Nanobody mutations against a DUF4286 protein

The target is a DUF4286 domain-containing protein from Flavobacteriales: MFIHNITTNVDESVVNDWLDWMHQTQIPAIMETGKFLSVKLCEVLVKEDLGGVTFAVQLTAETKEKLSSYLTDHSYKFKEAEMKLFNGKFGTFTTELKVISEYNH

The starting binder is a nanobody (VHH): QVQLAETGGGLVQPGGARTLSCAASESGPFPLAMGWYRQAPGKPRELVAEISIFGKTKYGDSLKGRFTISRDNAANTVNLQMNNLAPEDTALYYCNAKGFSGARFEEYWGQGTQVTVSS

In silico complex, binder last:
């Protein structure tokens, strides 16, 4: 299992529009690529006012090959779509994670 | 890991000006905020100035108006313009960067650059 984690700081003026768009358009379109098993959209809980609200979108891929295929063939169009709507109102950072273990109760 | 390189410290006369610069390494996470803290001997570290990736600034209470922070997002560089310096501005100035590694909030510090205001 591999996680493509996208950390995005979104300017306060557009947070609600960004969330609505993520729910209605962006996340559904990412999942339609067939490269991910699941997604979590999380708010990162920080007390500091950094001029925006920070979110983590955690996309779980079954294999590294599916994650790599997404990054090579698909990710650009999703970055473009976000830029088209929210340019200058967000900053993003991505991290690739390998799941070593998962424990459930 | 983010590494921070500070420049611009040194000796300055009262009423003088200084620009501090800090560059974040390109190999680390993208900082959401960068800024400057200072610590005079025997005193706690205090905020001088901070700027977000959107240009939102925050200043220490008495420093606004004399100090101006700016940021170049493409270069991951922050600059602090300090004007009308006084002996009470003598301190070790630390670059600070705040960001995320994955979903984890992280804070990074430079080694500090000394600013000394004396006649």

The site on the target combines strand residues, including Thr7, Asn9, Val44, Val46, Gly91, Phe93 and Thr95, with loop residues such as Glu48 to Gly52, Gly88 and Lys89. Numbering runs sequentially along each chain, and CDR1, CDR2 and CDR3 are the nanobody's recognition loops. All structures and binding outcomes here are computed, and none is measured. The starting design has no reliable placement on the target.

Problem: Trial 1 makes F30E, putting a negative charge in place of a ring in the binder's CDR1. Hypothetically, would this make binding worse or better?

Solution: Neither, by prediction. The mutant has no dependable position on the target either, so the starting design stays.

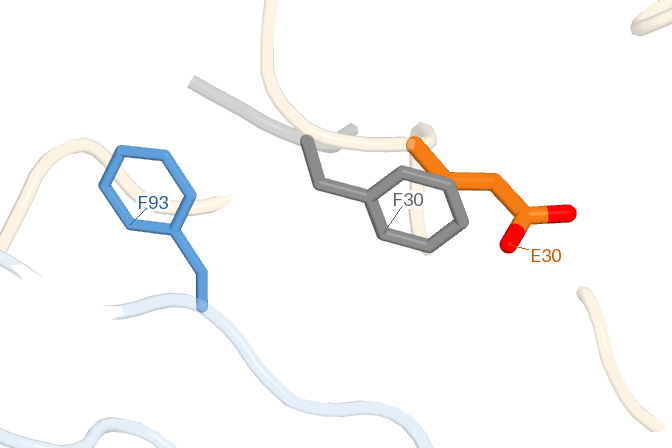
F30E near target Phe93, with the old side chain in gray, the new one in orange and the target in blue. Only one of the repeated predictions is pictured each time, with dashes for its possible hydrogen bonds; a bond that most other predictions lack is treated as absent in the text.

Problem: Trial 2 exchanges a lysine in CDR2 for an uncharged aromatic residue. Does K56Y confer improved recognition of the target?

Solution: No; predicted recognition is essentially unaffected. With the placement still uncertain, there are no contacts to interpret, and Lys56 is kept.

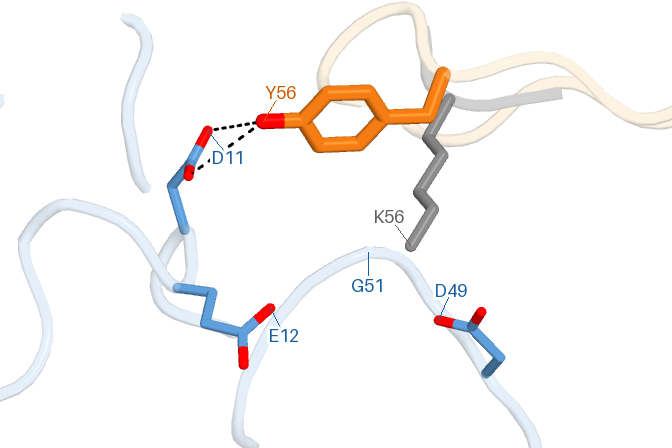
K56Y with target Asp11, Glu12, Asp49 and Gly51.

Problem: Trial 3 trades a ring in CDR3 for a smaller, branched hydrophobic side chain. Would F105L help or hurt the interaction?

Solution: Neither, really, in the model. The binder remains unsettled, and the mutation is set aside.

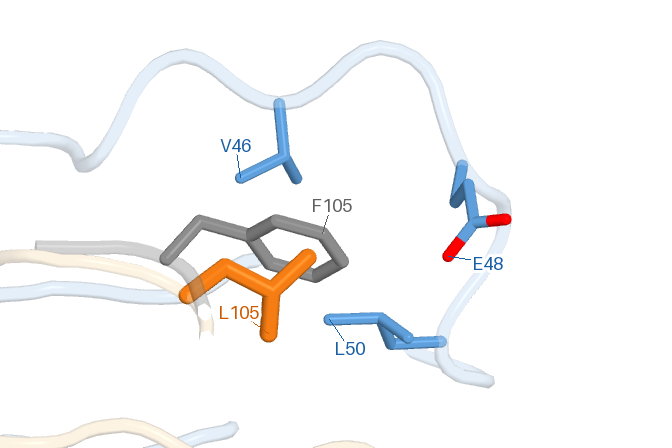
F105L with target Val46, Glu48 and Leu50.

Problem: Trial 4 adds a hydroxyl in CDR1 with A33S and enlarges a ring in CDR2 with F54W. Does binding survive the pair intact?

Solution: Yes, in that predicted binding stays about level. No clear arrangement emerges, and neither mutation is carried forward.

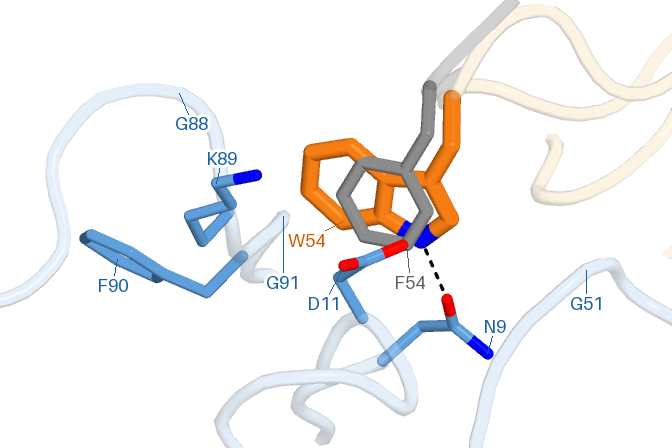
F54W with target residues including Asn9, Asp11, Lys89 and Phe90.

Problem: Trial 5 swaps one polar CDR3 residue for another. If S101N were made, would you call the result a stronger or weaker binder?

Solution: Neither; it is predicted to be comparable. Where the new amide would sit is unclear, and Ser101 stays.

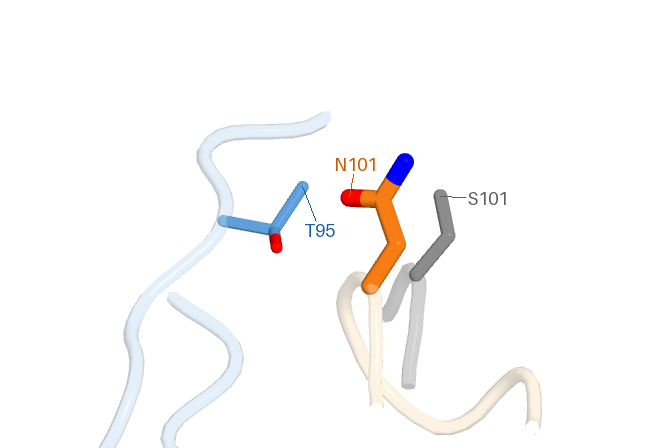
S101N with target Thr95.

Problem: Trial 6 adds a hydroxyl to the ring of the binder's Phe30. Hypothetically, would F30Y make binding worse or better?

Solution: Neither better nor worse, as computed. Like glutamate, tyrosine leaves the placement unresolved and is not kept.

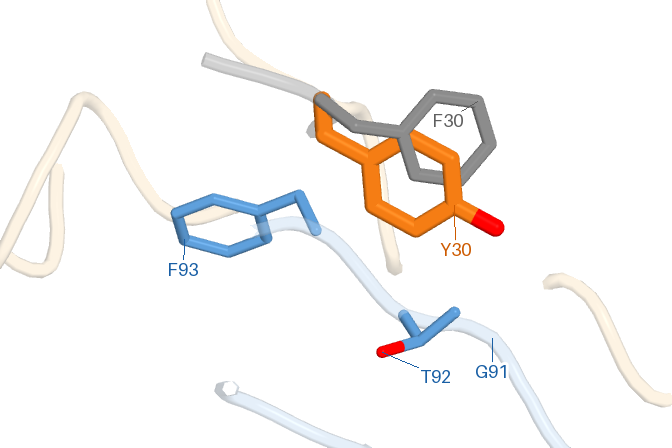
F30Y with target Gly91, Thr92 and Phe93.

Problem: Trial 7 removes a negative charge from CDR2 with E50L and adds a positive one to CDR3 with S101K. Does the pair improve recognition?

Solution: No; modelled recognition is much the same. The more positive binder still finds no definite position, and both mutations are dropped.

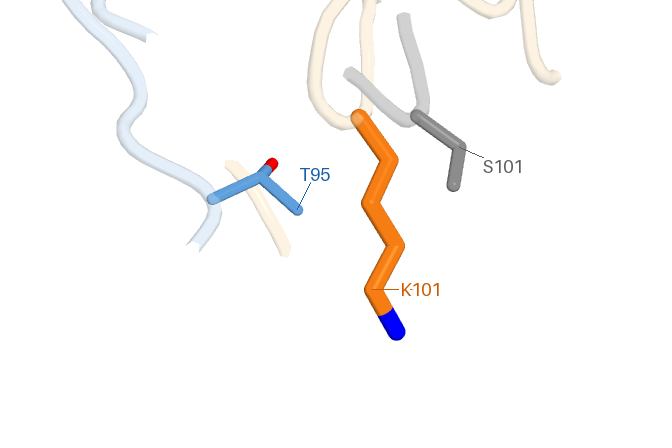
S101K with target Thr95.

Problem: Trial 8 cuts the side chain of the binder's Phe105 back to a methyl group. Would F105A help or hurt the interaction?

Solution: Hurt, according to the prediction. No trustworthy contacts explain this, though the tolerance of leucine suggests that some hydrophobic bulk matters here. The starting design remains the best design so far.

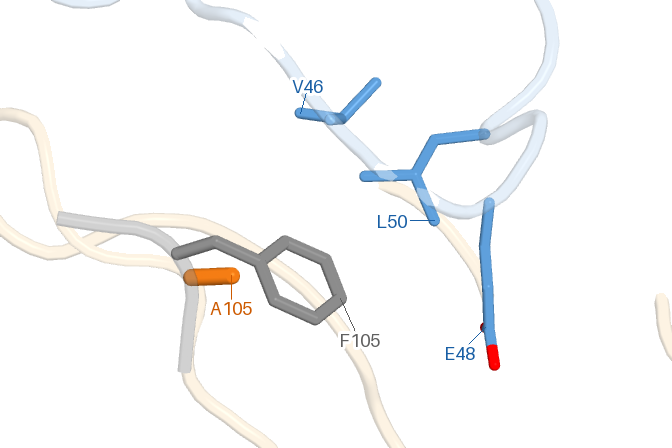
F105A with target Val46, Glu48 and Leu50.

Problem: Trial 9 gives Gly102 in CDR3 a hydrophobic side chain. Does binding survive G102L intact?

Solution: Yes, the prediction hardly moves, and Gly102 stays. A tie between two designs of uncertain placement says little about how much room this position has.

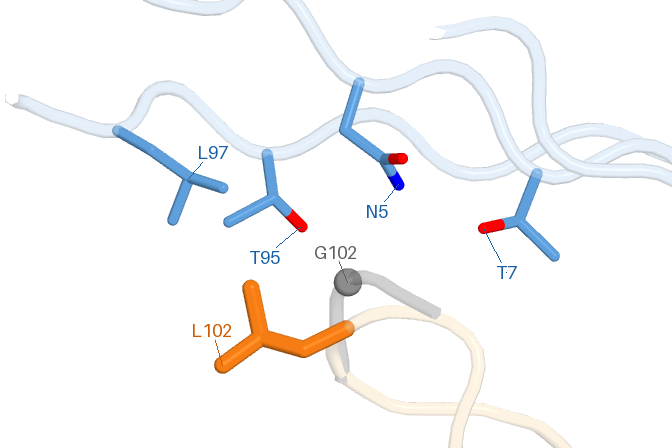
G102L with target Asn5, Thr7, Thr95 and Leu97.

Problem: Trial 10 adds two methyl groups to Ala33 in CDR1, which has no established contacts. If A33V were made, would you call the result a stronger or weaker binder?

Solution: Stronger, by prediction. The binder now takes a credible position, with its Val33 against target Leu50. A compact hydrophobic side chain suits leucine, and their contact plausibly helps anchor the target loop. The A33V mutant becomes the best design so far.

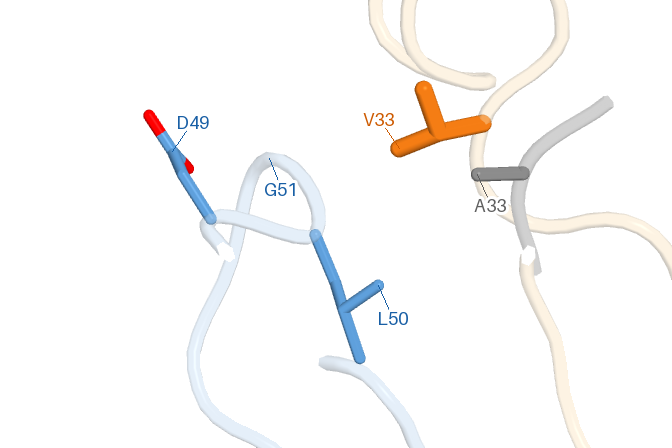
A33V with target Asp49, Leu50 and Gly51.

Problem: Trial 11 makes S52W in CDR2, where Ser52 only grazes target Leu50 and Gly51. Hypothetically, would this make binding worse or better?

Solution: Far worse, in the model. The binder loses its defined position, so Ser52 stays. The large indole may be hard to accommodate among this particular set of neighbouring residues.

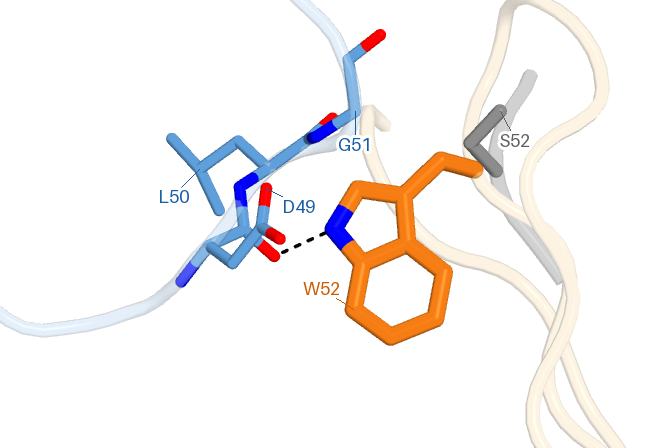
S52W with target Asp49, Leu50 and Gly51.

Problem: Trial 12 makes F54W in the Val33 design. The binder's Phe54 nestles among target Asn9, Val10, Asp11, Gly51, Lys89 and Phe90. Does the larger ring confer improved recognition?

Solution: No, predicted recognition worsens, and the placement becomes uncertain. Phenylalanine probably fills this space already, and it is kept. The same mutation may have shown no cost in trial 4 because there was no settled fit to disturb.

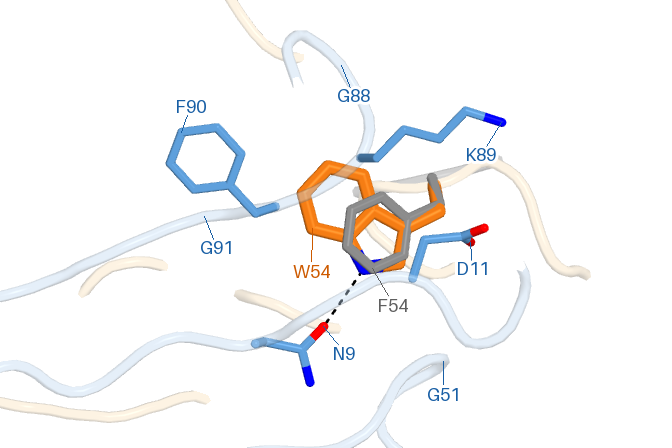
F54W with target residues including Asn9, Asp11, Gly51 and Phe90.

Problem: Trial 13 combines S52T and F105I. The binder's Ser52 brushes target Leu50 and Gly51, while its Phe105 rests on Val46, Glu48 and Leu50. Would the pair help or hurt?

Solution: Hurt, as computed, and both are discarded. The binder can no longer be placed reliably. Both new side chains branch next to the backbone, which could strain the local fit, but neither can be blamed individually.

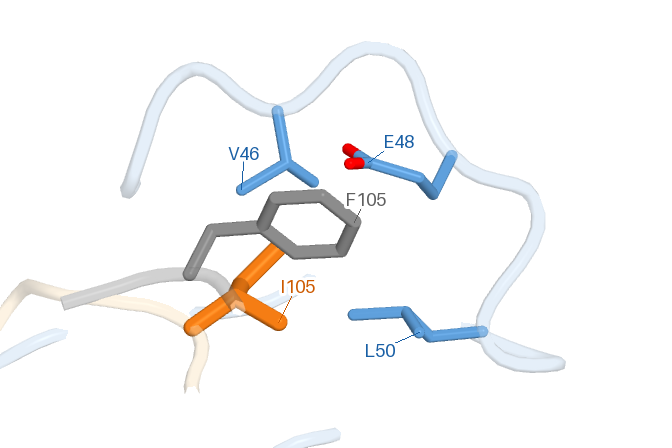
F105I with target Val46, Glu48 and Leu50.

Problem: Trial 14 makes A103T and F105L in CDR3. Ala103 lightly touches target Asn5, Thr7 and Thr95, and Phe105 lies against target Val46, Glu48 and Leu50. Does binding survive intact?

Solution: Yes, and it is predicted to improve. The binder's Thr103 packs against target Val44, while its Leu105 keeps Glu48 and Leu50 but gives up Val46. Elsewhere, binder Phe30 loses its packing with target Phe93.

Threonine's methyl group suits a valine neighbour, and the smaller leucine may let CDR3 settle differently. Credit belongs to the pair, since F105L alone was tried only in the starting design, where it made little difference. Both join A33V in the best design so far.

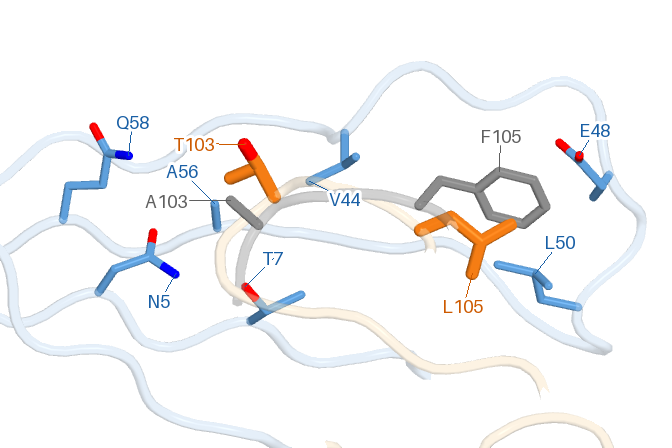
A103T and F105L with target residues including Thr7, Val44, Glu48 and Leu50.

Problem: Trial 15 combines F30S and S52W. The binder's Phe30 lies on target Gly91, and its Ser52 skims Leu50 and Gly51. Would you call the result a stronger or weaker binder?

Solution: Neither; predicted binding is comparable to before. Trp52 presses against target Leu50 and Gly51 and hydrogen-bonds to the Leu50 backbone, while Ser30 just reaches target Phe93. Binder Leu32 gains packing with target Leu50 and Phe93, and binder Phe100 with Phe93. In exchange, binder Val33, Phe54 and Phe100 lose their packing with target Leu50, Val10 and Val44, respectively.

The gains and losses appear to cancel, and neither mutation is kept. Tryptophan may fit here, unlike in trial 11, because F30S or the altered CDR3 lets the interface shift.

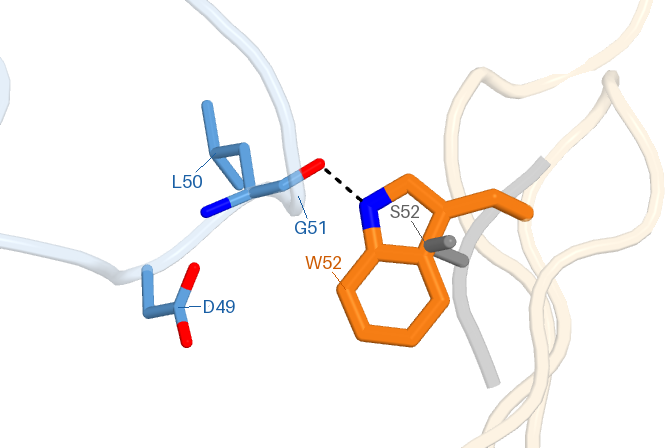
S52W with target Asp49, Leu50 and Gly51.

Problem: Trial 16 makes L32F in CDR1, where Leu32 sits against target Asn9. Hypothetically, would this make binding worse or better?

Solution: Neither, by prediction. The ring keeps the Asn9 contact and also reaches target Gly91, but the added contact apparently brings no net benefit. Leu32 stays.

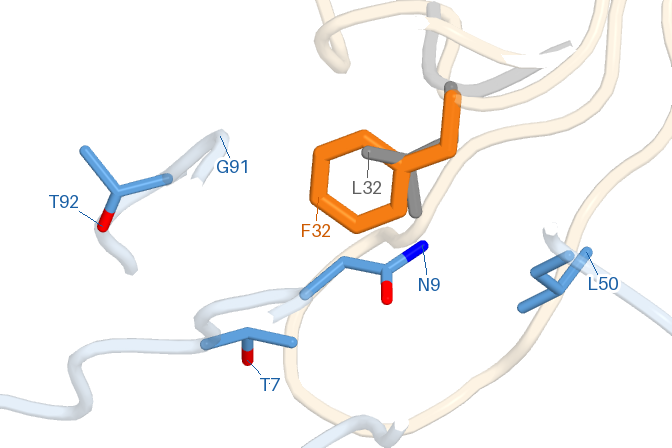
L32F with target Thr7, Asn9, Leu50, Gly91 and Thr92.

Problem: Trial 17 makes G102F in CDR3, where the backbone of Gly102 hydrogen-bonds to target Thr7 and Thr95. Does this confer improved recognition?

Solution: No, predicted recognition worsens sharply. The ring packs against target Asn5, Thr95 and Leu97, and the bond to Thr7 remains, but the bond to Thr95 is lost. Glycine probably lets the loop lie close to the strands, an advantage that G102L could not reveal in the unsettled starting design. Gly102 is retained.

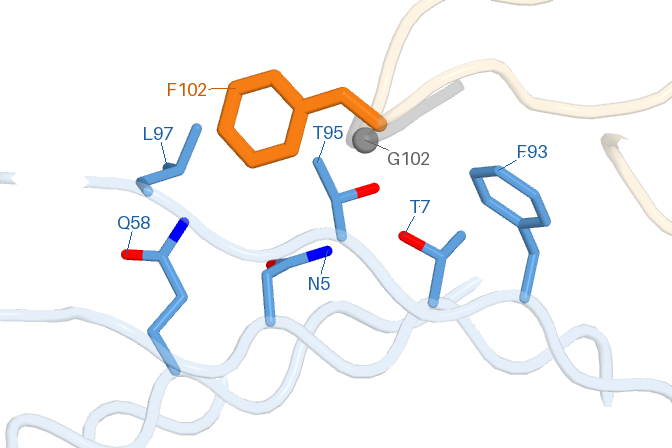
G102F with target residues including Asn5, Thr7, Thr95 and Leu97.

Problem: Trial 18 makes F30L in CDR1, where Phe30 rests on target Gly91. Would this help or hurt the interaction?

Solution: Help, in the model, and the mutation is carried forward. Leu30 rests on the same target glycine, so the contacts do not explain the gain. A smaller side chain that is still hydrophobic may simply fit more easily.

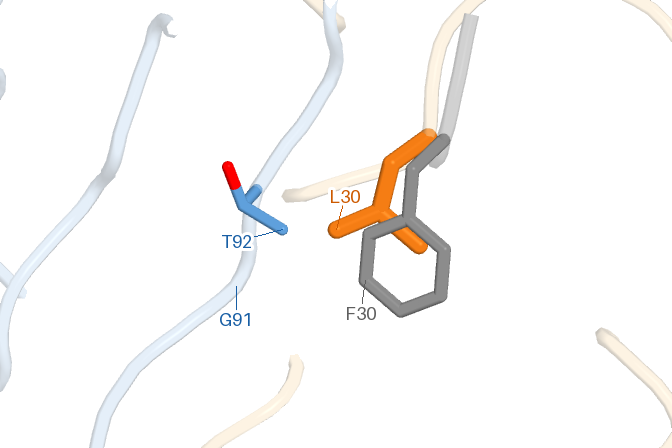
F30L with target Gly91 and Thr92.

The best design overall carries F30L, A33V, A103T and F105L: QVQLAETGGGLVQPGGARTLSCAASESGPLPLVMGWYRQAPGKPRELVAEISIFGKTKYGDSLKGRFTISRDNAANTVNLQMNNLAPEDTALYYCNAKGFSGTRLEEYWGQGTQVTVSS

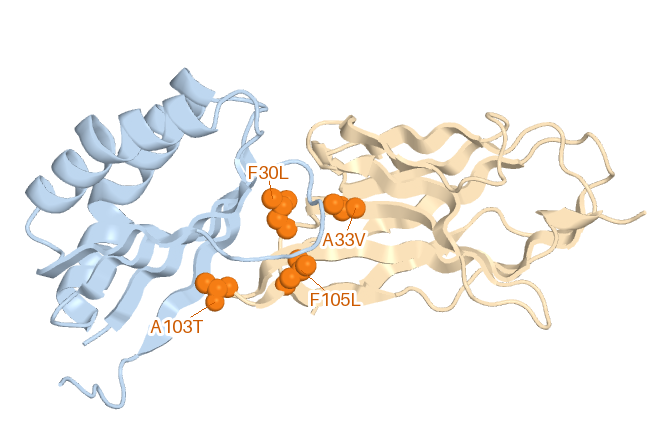
The final complex, with the target in pale blue, the binder in pale orange and the side chains that differ from the start as orange spheres.

This design is predicted to bind far better than the start, although confidence in its modelled interface is only moderate.

The predictions favor hydrophobic side chains gathered around target Leu50, supplied by the binder's Val33, Phe100 and Leu105. Valine at position 33 has the clearest support, because it helps as a single mutation. Phe100 also covers target Thr7, Val44, Val46 and Thr54, though no trial replaces it. Binder Thr103, against target Val44, is favored together with Leu105. In CDR1, the predictions prefer leucine at position 30 over target Gly91, flanked by Pro29 on target Phe93 and Leu32 on target Asn9.

They also favor keeping phenylalanine at binder position 54, between the target segments Asn9 to Asp11 and Gly88 to Phe90, and glycine at position 102 for its backbone hydrogen bonds to target Thr7 and Thr95. The binder's positively charged Lys56 adds a modelled salt bridge to target Asp49.

The predictions argue against tryptophan at 54, a bulky ring at 102, alanine at 105 and the pairing of S52T with F105I. Tryptophan at 52 is harmful in one setting and merely tolerated in another. On this target, extra bulk can add contacts without improving predicted binding, and the favored mutations are modest changes in size and shape.